Engineer: A tryptophan on a loop stands out in this site on the target, a RelE/StbE family addiction module toxin from Bacteroides. The binder is an antibody Fv.

Target sequence: MKIQYDIEAKRQIGEIFKYGKMKFGVQTALKYKEKLREKISTLKQNPLIGNIEWLLTDEEHEYRFLLVKPYKIIYSIKGDIIRIHLFWHIHRNPDILKDYPIGVCEEVSPYGKM

Starting design: VH: QVQLQESGPGLVKPSETLSLTCTVSGFSMSDVFLHWVRQAPGKGLEWLGVINTRGKKFYNTPFTSRLTISVDTSKNQFSLKLSSVTAADTAVYYCARADGTAMDHWGQGTLVTVSS VL: EIVLTQSPDFQSVTPKEKVTITCRASQSVENDLHWYQQKPDQSPKLLIKHASTLDSGIPSRFSGSGSGTDFTLTINSLEAEDAATYYCQQVFQPPLTFGQGTKLEIK

Modelled complex:
Amino acid sequence: MKIQYDIEAKRQIGEIFKYGKMKFGVQTALKYKEKLREKISTLKQNPLIGNIEWLLTDEEHEYRFLLVKPYKIIYSIKGDIIRIHLFWHIHRNPDILKDYPIGVCEEVSPYGKM
Amino acid sequence: QVQLQESGPGLVKPSETLSLTCTVSGFSMSDVFLHWVRQAPGKGLEWLGVINTRGKKFYNTPFTSRLTISVDTSKNQFSLKLSSVTAADTAVYYCARADGTAMDHWGQGTLVTVSS
Amino acid sequence: EIVLTQSPDFQSVTPKEKVTITCRASQSVENDLHWYQQKPDQSPKLLIKHASTLDSGIPSRFSGSGSGTDFTLTINSLEAEDAATYYCQQVFQPPLTFGQGTKLEIK
């Protein structure tokens, strides 16, 4: 199984780290980033371990999440690829999540998908 | 004005299929979550299942083999079929909508008695 | 399955008193918990959403608090019309589950 991050997920990791560094210092921010990475890496061996995100799942896409407080890590599986879609802060209004535009902001570069 | 109304037979024989219809008005069925909930006489609320805003259905675990939820948007109807009923399925059945995750509008409920 | 356990099951209360009802989840549901009121022979009515947000039109004597596994519904200065059964519900993950209910009666 291979892990791919959507563009929005990459952006959110950057924002999470930047905020954590500003509020709690670099060492705390690095520890949290590593915690996220370790949790996500468990999906390589056990891709179905996350809870189903019933607000987003449709007939074509099953979305799941891992929880590393205060974030839900929203992901899906297609073939042998695990896609990390976004990091959702659990204190955001959950009613907004049902309308979230998963994958809408993905871009294709002149060199293919980056 | 948002309205939901359950309808169907009040008496069903054991081993048969319980069939209920919820007729709705005042909202678009595709913009909300639609739930079935039941309540046995003198007992608490039991969640049966939901159809989400993307058309995906989720059923409570004991009912996954017996329960079917369906939507007919052209008739503004949301339906429940529960096969192989027993006396344990005697309950008041409610349909409800949720604009988010909270069931903010409920039907009046309809009592279904399973009796031979 | 996430089990919600309410306490107490039943309480006889005097008007104008403060009433506290608890709901404990068998695992964290974050703030994905709602409270409903059901009066005799009526459909349930939404009171509180997302643990602490009053639904529109609900009297301010009702309040909710908590997150994770421990939740509280409070009625400040009980009114006679508050005699009902109260249910918590988690919406964190299917199957969505209700607590067993807490029945309040007027003494």
């Amino acid at each position: 199984m291979k892990i791919q991050y959507d563009i929005e997920a990459k952006r959110q990791i950057g924002e999470i780290f930047k905020y954590g560094k500003m509020k709690f210092g670099v060492q705390t921010a690095l520890k949290y980033k590593e915690k996220l990475r370790e949790k996500i890496s468990t999906l390589k061996q056990n891709p179905l371990i996350g809870n189903i995100e019933w607000l987003l799942t449709d007939e074509e896409h099953e979305y799941r999440f891992l929880l590393v407080k205060p974030y839900k890590i929203i992901y899906s599986i297609k073939g042998d690829i695990i896609r990390i879609h976004l990091f959702w802060h659990i204190h955001r209004n959950p009613d907004i999540l049902k309308d979230y535009p998963i994958g809408v902001c993905e871009e294709v570069s002149p060199y293919g998908k980056m | 004005q948002v309205q939901l109304q359950e309808s169907g037979p009040g008496l069903v024989k054991p081993s048969e299929t319980l069939s209920l219809t919820c007729t709705v008005s005042g909202f678009s069925m595709s913009d909300v979550f639609l739930h079935w909930v039941r309540q046995a006489p003198g007992k608490g609320l039991e969640w049966l299942g939901v159809i989400n805003t993307r058309g995906k259905k989720f059923y409570n675990t004991p009912f996954t083999s017996r329960l079917t939820i369906s939507v007919d948007t052209s008739k503004n109807q949301f339906s429940l079929k529960l096969s192989s009923v027993t006396a344990a399925d005697t309950a008041v059945y409610y349909c409800a909508r949720a604009d988010g995750t909270a069931m903010d509008h409920w039907g009046q409920g309809t009592l279904v008695t399973v009796s031979s | 399955e996430i089990v919600l356990t309410q306490s107490p099951d039943f309480q006889s209360v005097t008007p104008k008193e403060k009433v506290t009802i608890t709901c404990r989840a068998s695992q964290s549901v974050e703030n994905d918990l709602h409270w409903y009121q059901q009066k005799p022979d009526q459909s349930p009515k939404l009171l509180i959403k997302h643990a602490s947000t009053l639904d529109s039109g609900i009297p301010s004597r009702f309040s909710g608090s908590g997150s994770g596994t421990d939740f509280t519904l409070t009625i400040n200065s009980l009114e006679a019309e508050d005699a009902a059964t109260y249910y918590c519900q988690q919406v964190f993950q299917p199957p969505l589950t209700f607590g067993q209910g807490t029945k309040l009666e007027i003494k």

Analyst: The structures and binding effects here are all computed predictions, not experimental measurements. H: and L: mark the binder's heavy and light chains, and target residues have no prefix. Numbering runs sequentially along each chain, not by an antibody scheme.

That tryptophan is Trp54. At the start it is surrounded by H:Phe33, H:Val50, H:Phe58, H:Thr101, L:Pro94 and L:Leu96. Each trial is compared with the reference, the best design so far.

Engineer: What does L:H50N do in CDR-L2?

Analyst: It is expected to hurt badly. L:His50 rests against the target's Pro94, in a helix, while the asparagine variant has no reliable pose. A ring may offer the proline a surface that a small amide cannot.

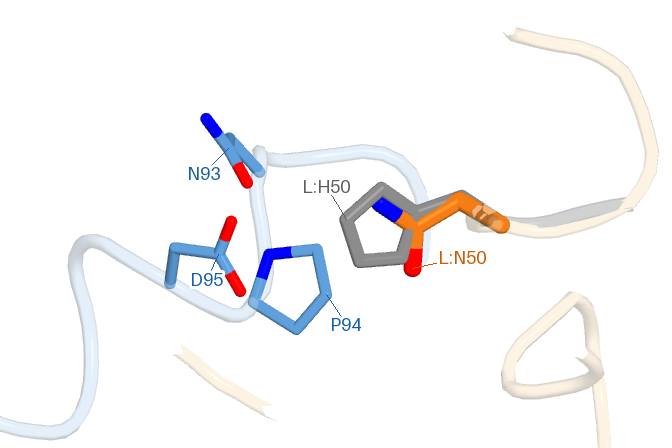
L:H50N, laid onto the earlier pose near target Asn93, Pro94 and Asp95, with the old side chain gray, the new one orange and target residues blue. The close-ups each come from a single predicted structure, whose polar contacts are dashed; a bond that most other predictions lack is treated as absent in the text.

Engineer: And L:P94L, in CDR-L3?

Analyst: This edit is also expected to hurt a great deal. L:Pro94 lies against Trp54, and with leucine the binder cannot be placed with confidence. Proline is compact and restricts the backbone, so it plausibly shapes the loop as well as touching the indole ring.

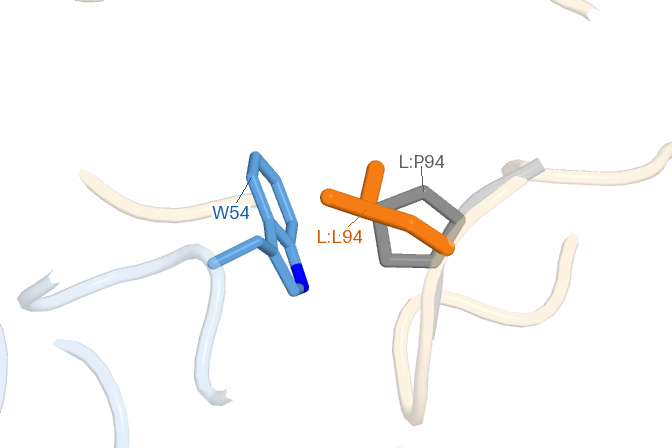
L:P94L, overlaid on the earlier pose beside target Trp54.

Engineer: What about an aromatic ring there, with L:P94F?

Analyst: Expect it to hurt severely. The proline's contact with Trp54 gives way to an uncertain pose, so nothing supports stacking between the rings. Taken with leucine, this suggests that hydrophobic bulk cannot replace proline's shape.

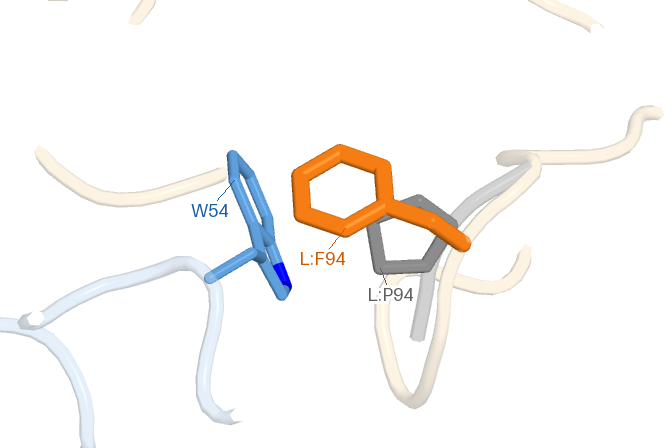
L:P94F, superimposed on the earlier pose with target Trp54.

Engineer: How does H:D99T fare in CDR-H3?

Analyst: It is expected to hurt sharply. H:Asp99 has no consistent contact with the target, and the threonine variant has no dependable pose, so contacts don't explain the result. The aspartate might support the conformation of its own loop.

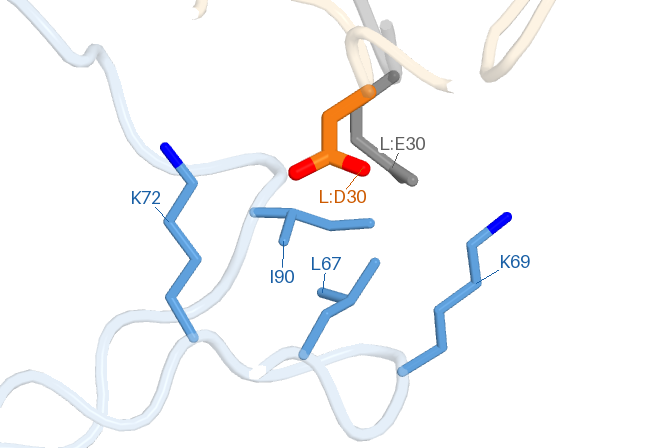
H:D99T, shown with target Asp95.

Engineer: L:E30D keeps the charge in CDR-L1 but shortens the side chain. What happens?

Analyst: That small change is expected to hurt greatly. L:Glu30 leans on Leu67 and Ile90, whereas aspartate leaves the binder's placement unresolved. Both partners are hydrophobic, so the missing methylene may supply useful reach and nonpolar surface. The starting design is still the reference.

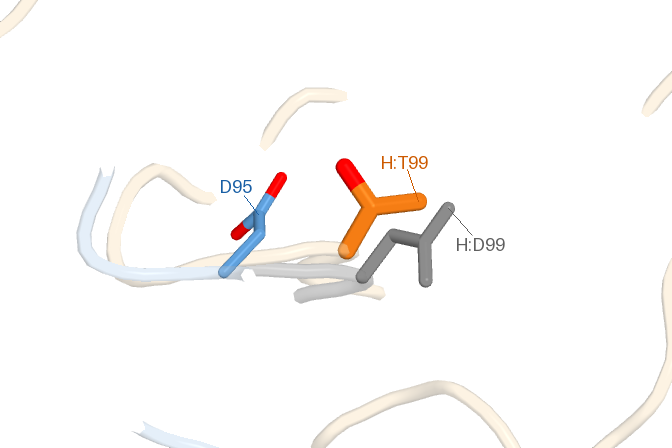
L:E30D among target Leu67, Lys69, Lys72 and Ile90.

Engineer: What comes of L:V91T in CDR-L3?

Analyst: It is expected to help, and this variant becomes the reference. Valine and threonine both hydrogen-bond to Trp54 through their backbone, while elsewhere H:Thr101 loses its contact with that tryptophan. Threonine keeps the branched shape and adds a hydroxyl, but the contacts don't account for the gain.

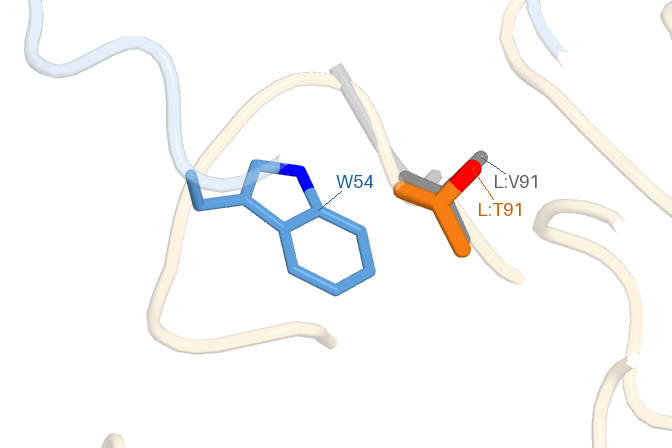
L:V91T next to target Trp54.

Engineer: Suppose H:N52L, L:T91V and L:P94L go in together?

Analyst: The combination is expected to hurt heavily. In the reference, H:Asn52 in CDR-H2 hydrogen-bonds to the backbone of Trp54 and Thr57, and both light-chain residues engage Trp54. The variant has no trustworthy pose. Leucine cannot make asparagine's side-chain bonds, but its share is unclear, since L:T91V undoes a gain and L:P94L is unfavorable alone.

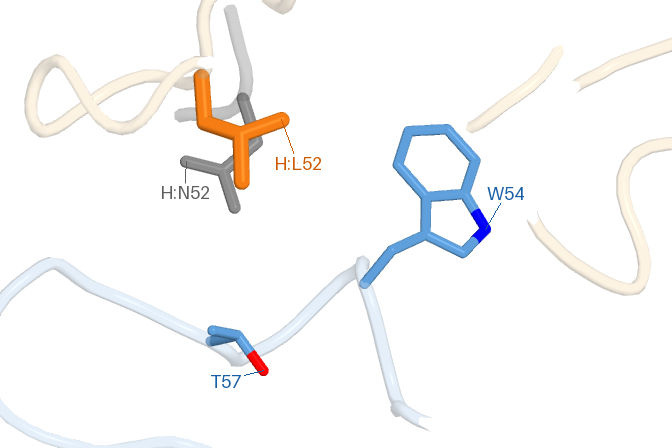
H:N52L, placed on the earlier pose beside target Trp54 and Thr57.

Engineer: How about L:Q93V in CDR-L3?

Analyst: Valine is expected to help. L:Gln93 makes a hydrogen bond to Asn51, whereas L:Val93 nestles against both Asn51 and Phe65. A hydrogen bond competes with water, so covering part of a phenyl ring may be worth more here. The reference now carries L:V91T and L:Q93V.

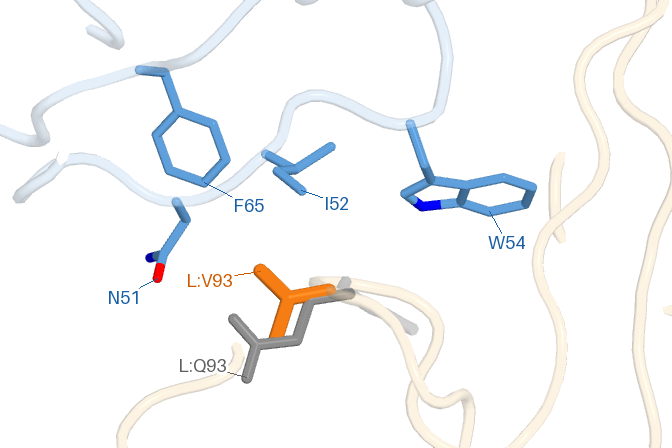
L:Q93V with target Asn51, Ile52, Trp54 and Phe65.

Engineer: What is the effect of H:V50F in CDR-H2?

Analyst: It is expected to hurt by a wide margin. Phenylalanine touches Trp54, as valine does, but the surroundings shift. Lys98 gains a hydrogen bond from the H:Asp31 backbone and a salt bridge with H:Asp99, and H:Thr101 meets Trp54 again. Meanwhile H:Asn52 loses its bonds to the backbone of Trp54 and Thr57, and H:Arg54 loses its bond to that of Leu56. The larger ring probably pushes the target loop out of register with CDR-H2, at a cost the new contacts don't repay.

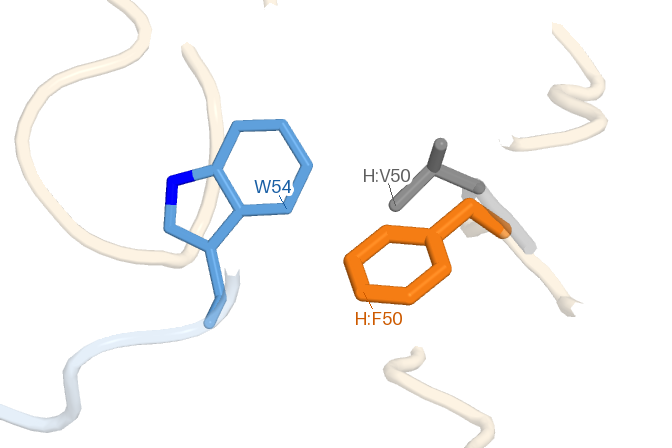
H:V50F beside target Trp54.

Engineer: And L:N31R, in CDR-L1?

Analyst: It is expected to make little difference, so the reference stays. L:Asn31 only grazes Ile90, and arginine just brushes His91. One marginal contact replaces another.

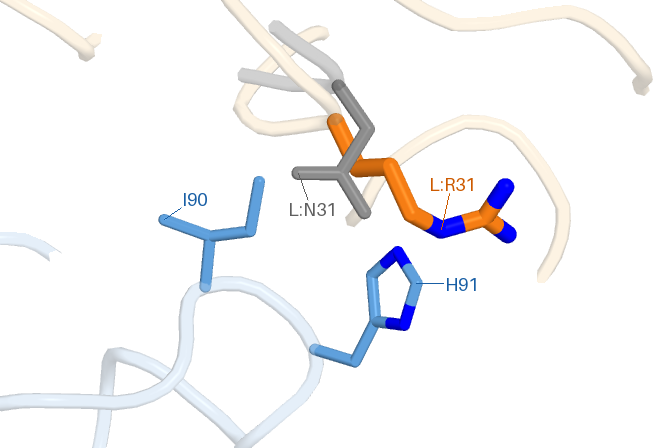
L:N31R near target Ile90 and His91.

Engineer: How do H:R54K, L:H50F and L:F92Y do as a set?

Analyst: Together they are expected to hurt. H:Arg54 hydrogen-bonds to the backbone of Leu56, Lys98 and Tyr100 and lies along Leu56 and Asp58. Lysine keeps only the Asp58 contact. L:Phe50 still meets the target's Pro94, and L:Tyr92 retains Phe65 but loses Lys72. Elsewhere the H:Asp31 backbone bonds to Lys98, and H:Thr101 touches Trp54.

Arginine's broad guanidinium group can bridge carbonyls that lysine may be unable to span. That is a plausible cause, though the trial doesn't isolate it.

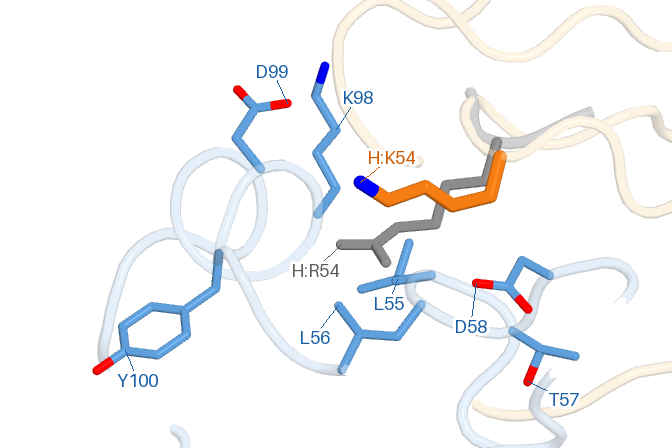
H:R54K with target residues including Leu56, Asp58, Lys98 and Tyr100.

Engineer: What about H:R54I with H:D99E and L:P94F?

Analyst: That set is expected to hurt badly. The reference has the H:Arg54 hydrogen bonds, a faint touch of H:Asp99 on Lys98, and L:Pro94 against Trp54. The variant's pose is too uncertain for comparison. Isoleucine's side chain cannot donate hydrogen bonds, but L:P94F is damaging alone and could be enough.

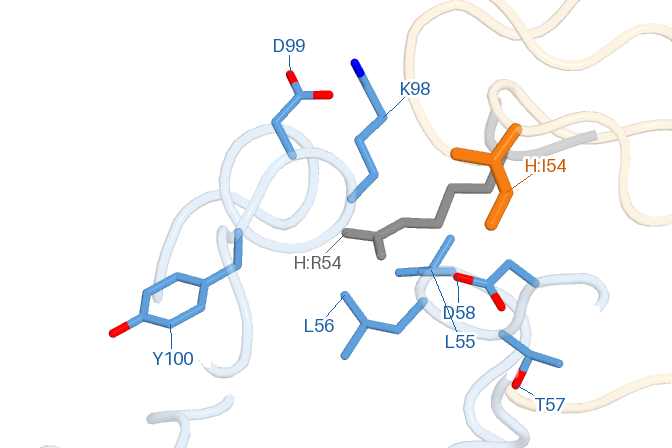
H:R54I, overlaid on the earlier pose near target Leu56, Asp58, Lys98 and Tyr100.

Engineer: Take L:E30R, L:H50F and L:P94L. What is predicted?

Analyst: They are expected to hurt severely. In this reference, L:Glu30 touches Leu67 and forms a salt bridge with Lys69, L:His50 meets the target's Pro94, and L:Pro94 meets Trp54. No convincing arrangement emerges for the variant. Arginine could repel Lys69, but with L:P94L present, neither of the other edits can be judged separately.

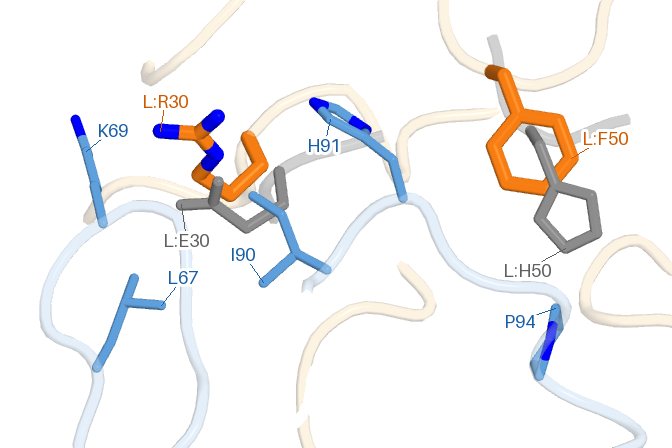
L:E30R and L:H50F with target Leu67, Lys69, Ile90, His91 and Pro94.

Engineer: And H:R54W, L:T91I and L:P94D?

Analyst: Expect these to hurt greatly. The original residues supply the arginine's bonds to the target backbone, a backbone bond to Trp54 and packing against it. Their replacements cannot be positioned reliably. Tryptophan lacks arginine's bonding pattern, isoleucine drops the hydroxyl, and aspartate brings charge to a largely nonpolar pocket. Any of them could contribute.

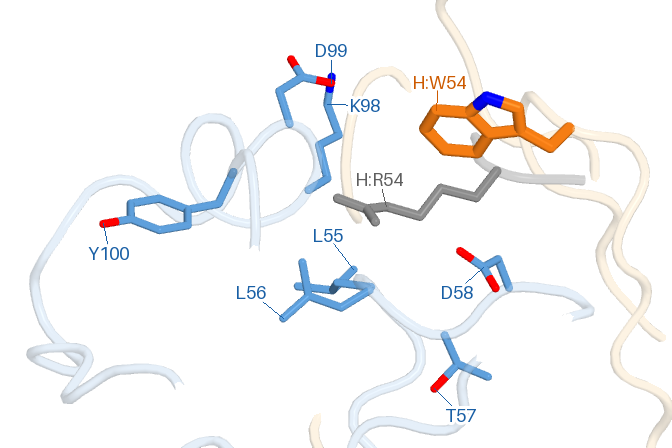
H:R54W, laid onto the earlier pose by target Leu56, Asp58, Lys98 and Tyr100.

Engineer: What do H:M103I, L:E30I and L:N31R do together?

Analyst: They are expected to help, and all are carried into the reference. L:Ile30 gives up the Lys69 salt bridge, keeps Leu67 and adds Ile90, a reasonable match for an aliphatic side chain. Where L:Asn31 skims Ile90, L:Arg31 hydrogen-bonds to the backbone of His91. Neither H:Met103 nor H:Ile103 holds a steady target contact, although nearby in CDR-H3, H:Thr101 gains a hydrogen bond to Asp95.

Since L:N31R alone changes little, the gain seems to need at least one of its companions, but the trial cannot say which.

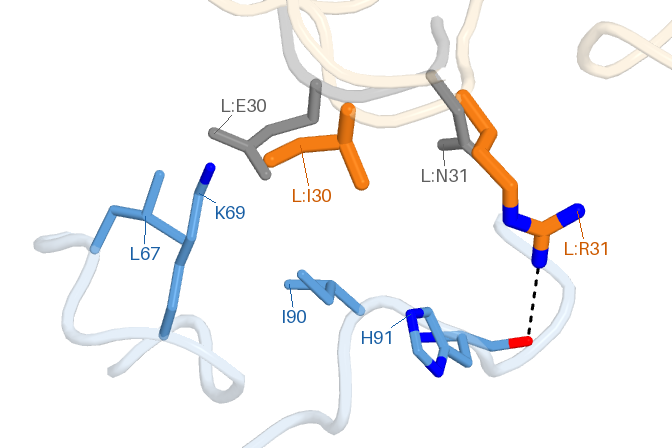
L:E30I and L:N31R with target Leu67, Lys69, Ile90 and His91.

Engineer: Which design ranks best overall?

Analyst: That one, which is predicted to be far better than the start. It carries H:M103I, L:E30I, L:N31R, L:V91T and L:Q93V, and its interface is modelled with confidence.

Final design: VH: QVQLQESGPGLVKPSETLSLTCTVSGFSMSDVFLHWVRQAPGKGLEWLGVINTRGKKFYNTPFTSRLTISVDTSKNQFSLKLSSVTAADTAVYYCARADGTAIDHWGQGTLVTVSS VL: EIVLTQSPDFQSVTPKEKVTITCRASQSVIRDLHWYQQKPDQSPKLLIKHASTLDSGIPSRFSGSGSGTDFTLTINSLEAEDAATYYCQQTFVPPLTFGQGTKLEIK

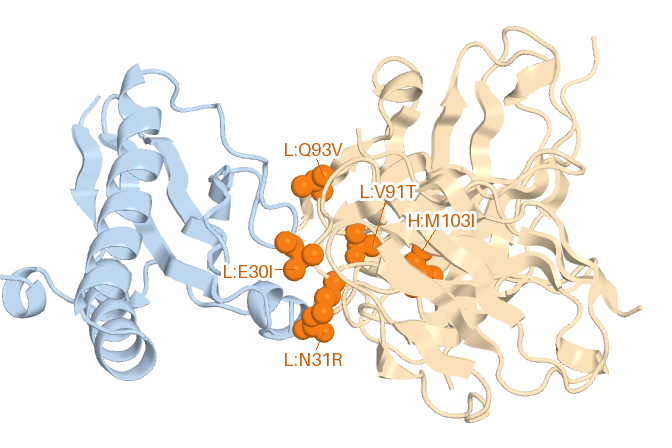
The whole final complex, with the target pale blue, the binder pale orange and the side chains that differ from the start as orange spheres.

Engineer: So what does this target want from a binder?

Analyst: The predictions favor a close-fitting pocket for Trp54, with aromatic walls at H:Phe33 and H:Phe58, a small side chain at H:Val50, and L:Pro94 and L:Leu96 completing the lining. L:Thr91 adds a backbone bond and is preferred to valine. Beside the pocket, they favor hydrogen bonds to the target's backbone from H:Asn52 and H:Arg54.

On the light chain, they favor nonpolar cover for Phe65 from L:Phe92 and L:Val93, and the L:His50 ring against the target's Pro94, with a bond to Asp95 in the final model. L:Ile30 against Leu67 and Ile90, L:Arg31 reaching His91, and H:Ile103 are supported only as a group.

They argue against replacing L:Pro94, crowding the pocket with phenylalanine at H:Val50, shortening L:Glu30 to aspartate, or exchanging L:His50 for asparagine. They also favor keeping H:Asp99, even though it hardly meets the target.